Side-chain edits in a minibinder against PgrR

The target is the HTH-type transcriptional regulator PgrR: MKNTNLNDVAVFVQVAQAKGFRAAADNLNLGAGSVSEAIQRLESQLGVRLIERTTRKMSLTSAGEMLYQRTLPSLTSLKNALNELGDSQDAVTGTLRLSAPRSSSPFFLDDVIAHYARLYPSVLVEVMYDDTRVDLVTSGVDAAIRSQTLIEQETHAVEIGPALDMVLVASPDYLERHGTPEKPSELTDHDGIRFGFGRADRLAPWTFKQGRKSPYDVTPRARMVVNDIVSMIKFSSAGLGLAYVYRKPAEPYIARKELVTLFDKQVPQLPRYTINYLTKRHMPARLRAFIDLAKSSSSDIPD

The starting design is an 80-residue minibinder: PTPEERIFMYILEALLQVLRKYVRKGDFDMYNTEYQIDQMGIVLNFMLSFAKELGDEDKIREVQQFQRELEAARRKLRAQ

The site comprises PgrR's N-terminal residues, the helix bearing Leu42 to Leu46, and a helical stretch from Met66 to Leu85. The binder's first helix covers a largely hydrophobic surface that includes target Leu6, Val9, Leu46 and Leu67. Its second helix faces the more polar target residues Ser74, Ser77, Asn80 and Glu84, while the connecting loop reaches target Leu85. All structures and effects on binding are computed, so they are plausible estimates rather than measurements. Each mutant is made from the working design, meaning the best sequence so far, and compared with it.

1. Tyr31 to Phe, compared with the starting design, is predicted to enhance affinity for the target. Either ring in this binder loop rests against target Leu85. With the hydroxyl gone, binder Met30 also reaches that leucine, although binder Gln17 loses a hydrogen bond to the backbone of target Lys2. A wholly nonpolar ring probably suits this hydrophobic spot better. Phe31 enters the working design.

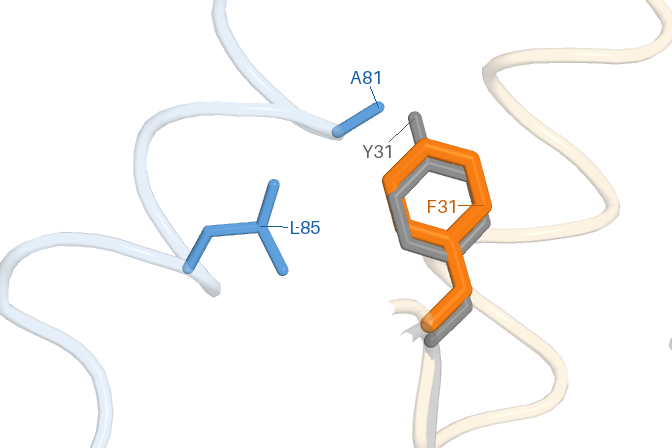
Tyr31 to Phe near target Ala81 and Leu85, with the old binder laid onto the new pose, the old side chain gray, the new one orange and target residues blue. Throughout, dashed lines are the polar contacts of just the one model drawn; the description keeps to bonds found in a majority of the models.

2. With Phe46 to Asn, predicted binding improves greatly. The phenylalanine, on the second helix, lies against target Pro73 and Ser74, whereas the asparagine hydrogen-bonds to that serine. Elsewhere, binder Gln36 gains contact with target Ala81, while binder Ile11 and Met30 lose target Val9 and Leu85, respectively. The likely explanation is that the serine hydroxyl is better served by a compact polar partner than by a bulky ring. Asn46 is carried forward.

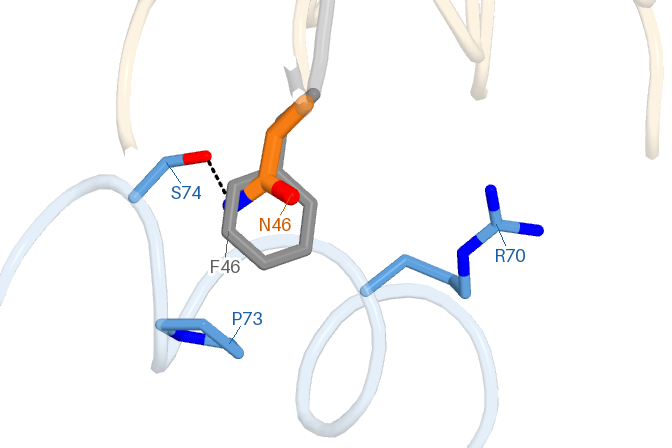
Phe46 to Asn beside target Arg70, Pro73 and Ser74.

3. With Asn32 to His in place, computed binding stays about level. The loop asparagine hydrogen-bonds to target Gln89, and the histidine keeps a link to it through its own backbone. Binder Leu77 picks up target His282 as binder Met40 loses target Ala81, so the gains and losses may simply balance. The working design keeps Asn32.

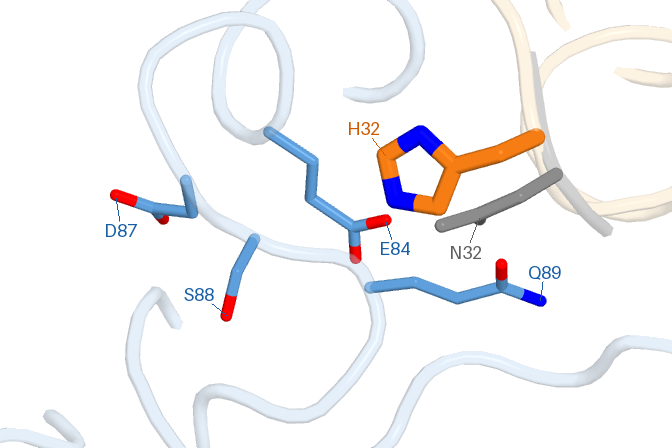
Asn32 to His, overlaid near target Glu84, Asp87, Ser88 and Gln89.

4. Changing Leu15 to Ile is expected to leave an about equally good binder. Both isomers reach from the first helix to target Leu6, which suggests that this hydrophobic contact tolerates a shift in where the side chain branches. Leu15 stays.

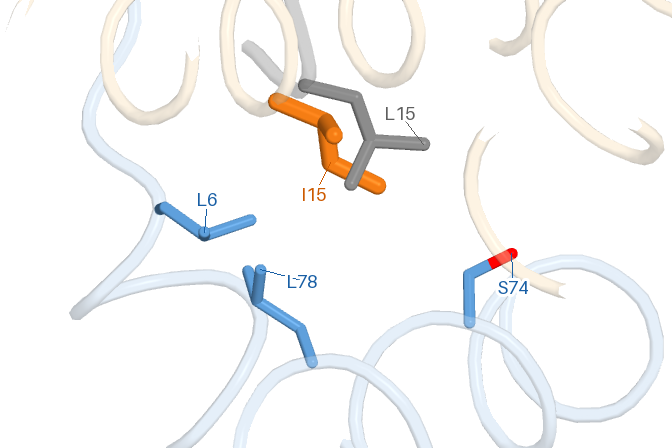
Leu15 to Ile with target Leu6, Ser74 and Leu78.

5. Next to the working design, the mutant combining Ile11 to Asn and Asn46 to Phe is predicted to bind far worse. Beforehand, binder Ile11 sits against target Leu67 and Thr71, and binder Asn46 hydrogen-bonds to target Ser74. The mutant cannot be placed reliably on the target, so its contacts are unknown. Restoring Phe46 undoes the large gain of mutant 2. An amide at position 11 plausibly adds the cost of burying a polar group, but its share cannot be separated here. Neither edit is kept.

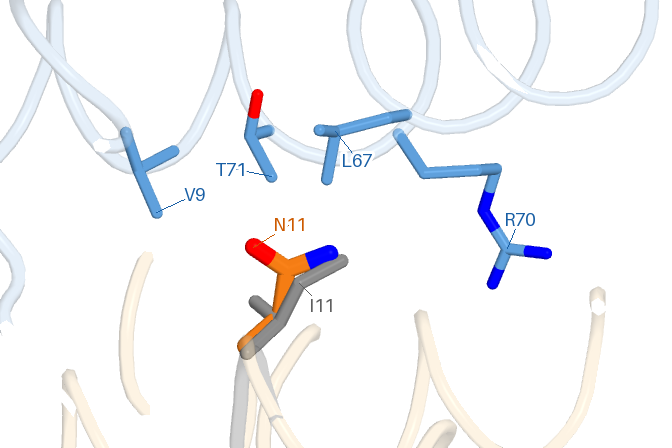
Ile11 to Asn, with the mutant laid onto the earlier pose beside target Val9, Leu67, Arg70 and Thr71.

6. According to the prediction, Glu4 to Gly makes the binder no better or worse at holding the target. The glutamate, early in the first helix, leans on target Met66, which glycine only grazes. That pairing of a charged side chain with a nonpolar one seems to contribute little. Glu4 is retained.

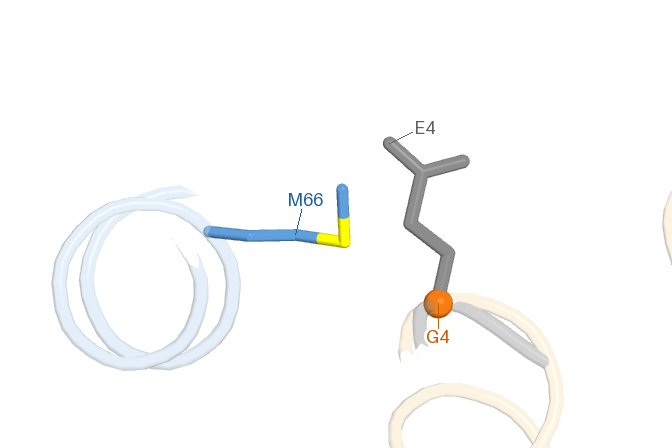
Glu4 to Gly, overlaid beside target Met66.

7. Tyr35 to Asp, compared with the working design, is predicted to reduce affinity. From the second helix, the tyrosine both lies against target Asn80 and hydrogen-bonds to it, while the aspartate finds no lasting partner. It is probably too short to replace the ring, and its charge may be unwelcome near target Glu84. The edit is dropped.

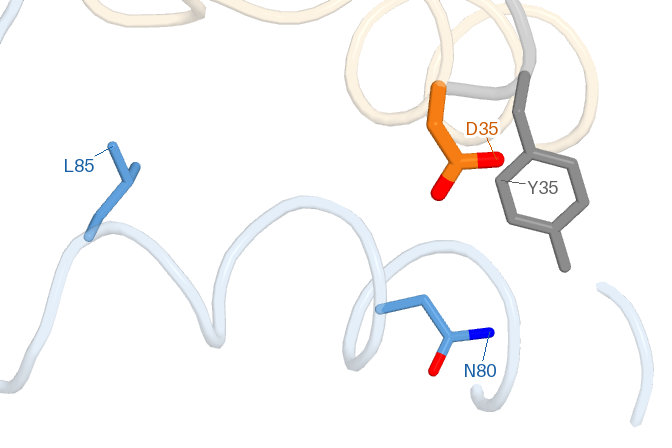
Tyr35 to Asp with target Asn80 and Leu85.

8. With Gln39 to Gly, modelled binding weakens sharply. This second-helix glutamine hydrogen-bonds to target Ser77 and Asn80 and fits against both, as well as target Ala81. Glycine keeps only a faint contact with the serine. Losing an amide that bridges two polar side chains is the likeliest cause, and glycine may also loosen the helix. Gln39 stays.

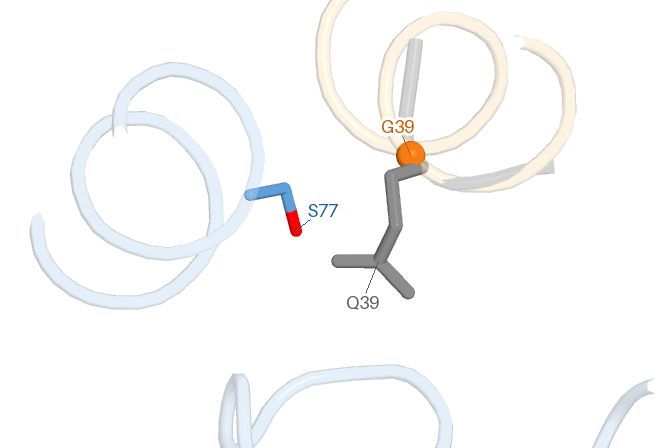
Gln39 to Gly, overlaid beside target Ser77.

9. With Asp29 to Trp in place, predicted binding is essentially level. Neither residue makes a persistent contact with the target from this loop position, so the large aromatic surface apparently goes unused. The working design keeps Asp29.

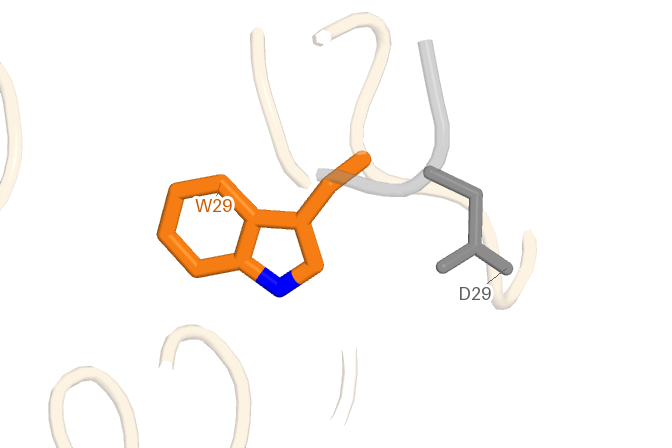
Asp29 to Trp in overlay, with no target residue close enough to draw.

10. Changing Asp27 to Ile is expected to give a stronger binder. The aspartate, also in the loop, has no regular partner on the target, whereas the isoleucine brushes target Leu82 and Leu85. Binder Met30 gains target Gln89, and binder Ile7 loses target Met66. Replacing a charge with hydrocarbon beside two leucines makes chemical sense, though such light contacts explain the gain only in part. Ile27 joins the working design.

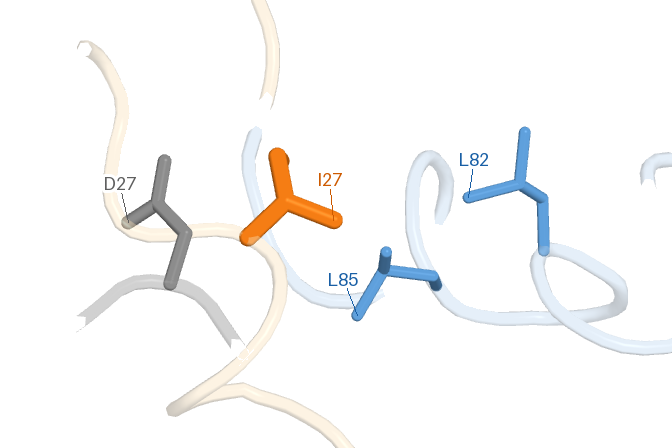
Asp27 to Ile near target Leu82 and Leu85.

11. Next to the working design, the Ile7 to Lys mutant binds far worse in the prediction. The isoleucine, on the first helix, nestles among target Leu46, Ala63 and Leu67. Lysine keeps the first of these but trades the others for target Val48 and Met66, and binder Met30 loses target Gln89. The lysine still makes contact, but its partners are all nonpolar and presumably cannot compensate for stripping water from its charge. Ile7 is retained.

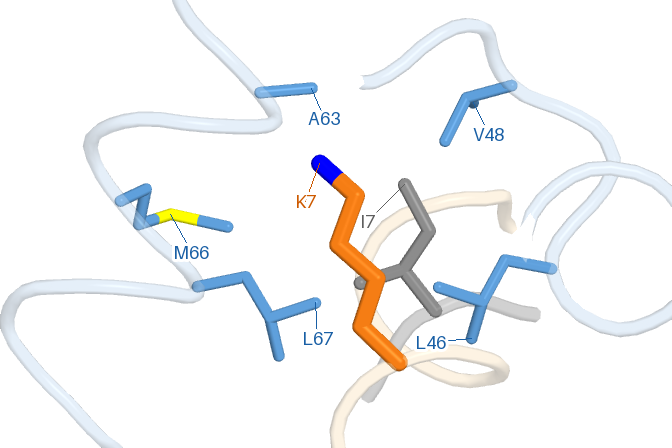
Ile7 to Lys among target Leu46, Val48, Ala63, Met66 and Leu67.

12. According to the prediction, Tyr10 to Val makes the binder worse at holding the target. This first-helix tyrosine touches target Met1, Thr4, Val9, Leu42, Gln45 and Leu46, and hydrogen-bonds to target Gln45 and the backbone of target Asn5. Valine reaches only target Thr4 and Leu46. Binder Glu13 and Gln17 also let go of target Thr4, as binder Met30 does of target Gln89. New contacts from binder Arg6 and Ile7 to target Leu46 and Met66, respectively, apparently cannot make up for the missing ring and hydroxyl. Tyr10 stays.

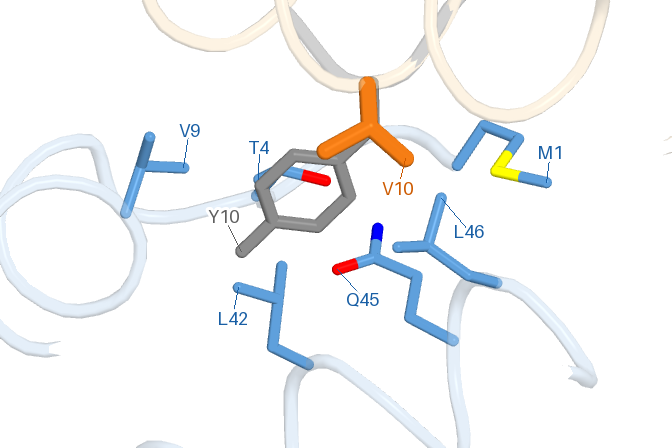
Tyr10 to Val, overlaid among target Met1, Thr4, Val9, Leu42, Gln45 and Leu46.

13. Arg6 to Lys is predicted to roughly preserve the working design's affinity. The arginine, on the first helix, lies along target Met1 and hydrogen-bonds to the backbone of target Leu46. Lysine merely skims both, and binder Met30 loses target Gln89. The hydrogen bond seems dispensable, perhaps because water can replace it. The edit is not taken up.

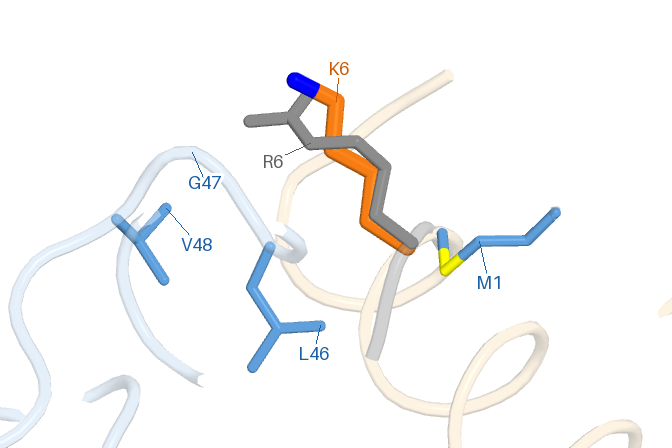
Arg6 to Lys near target Met1, Leu46, Gly47 and Val48.

14. With Ile11 to Leu and Leu16 to Ala together in the first helix, computed binding holds steady. Binder Leu11 keeps the contacts with target Leu67 and Thr71 and adds target Val9, while position 16 has no consistent contact in either form. Binder Asn32, Thr33 and Glu34 gain target Asp87, Gln89 and His282, respectively, and binder Met30 loses target Gln89. Both edits look tolerated, although opposing effects could be cancelling. Neither is carried forward.

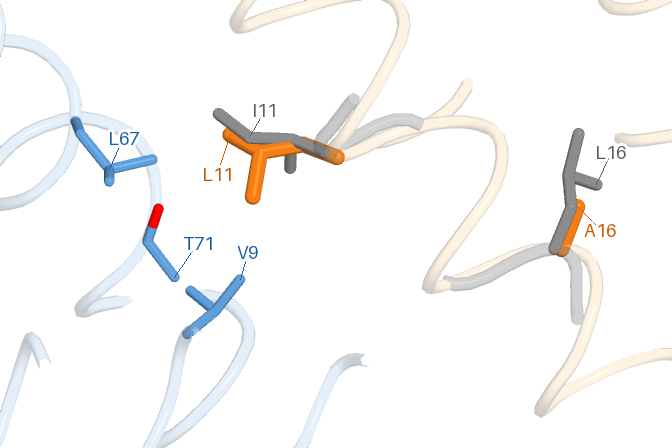
Ile11 to Leu and Leu16 to Ala, overlaid with target Val9, Leu67 and Thr71.

15. With Phe8 to Leu and Gln36 to Ser in place, predicted binding rises. On the first helix, Phe8 rests against target Arg70, which leucine hardly reaches. On the second, Ser36 keeps the glutamine's contact with target Ala81 and the hydrogen bond to its backbone, and adds a hydrogen bond to target Glu84. Binder Thr33 and the backbone of binder Asn32 now bond to that glutamate too. Binder Ile7 regains target Met66, while binder Met30 loses target Gln89. The smaller serine may let the loop gather around the carboxylate, but neither edit is tested alone, so the credit belongs to the pair. Both are kept.

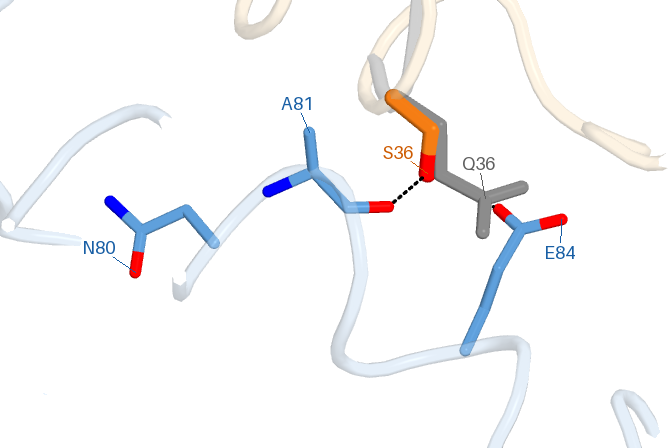
Gln36 to Ser, overlaid beside target Asn80, Ala81 and Glu84.

Mutant 15 is the best design overall and is predicted to bind far better than the start. It carries Phe8 to Leu, Asp27 to Ile, Tyr31 to Phe, Gln36 to Ser and Phe46 to Asn.

Its sequence is: PTPEERILMYILEALLQVLRKYVRKGIFDMFNTEYSIDQMGIVLNNMLSFAKELGDEDKIREVQQFQRELEAARRKLRAQ

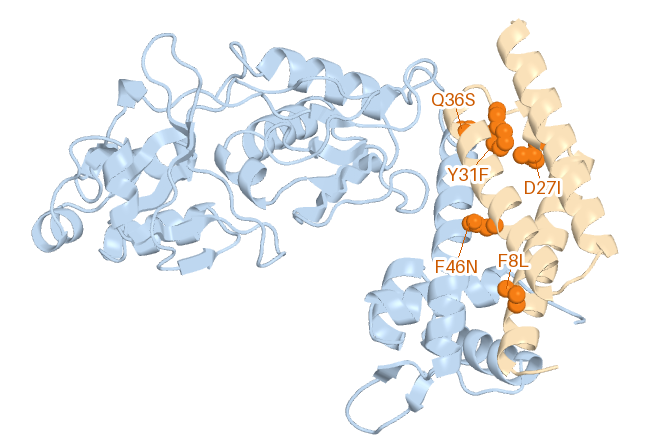
The whole final complex, with the target pale blue, the binder pale orange and the side chains that differ from the start as orange spheres.

Against PgrR, the predictions favor a first helix with a hydrophobic face. Binder Ile7 fits the patch around target Leu46 and Leu67, and binder Tyr10 supplies both a large ring and hydrogen bonds near the target's N-terminus. Leucine or isoleucine appears acceptable at binder positions 11 and 15. In the loop, nonpolar Ile27 and Phe31 are favored beside target Leu85.

On the second helix, they favor hydrogen-bonding side chains of suitable reach: Tyr35 at target Asn80, Gln39 bridging target Ser77 and Asn80, and Asn46 at target Ser74. Binder Ser36, facing target Glu84, is favored in combination with Leu8. The edits tried at binder positions 4, 6, 16, 29 and 32 make little apparent difference. What the predictions argue against is a charge at position 7, a bulky ring at 46, and short replacements at 10, 35 or 39 that no longer reach their partners.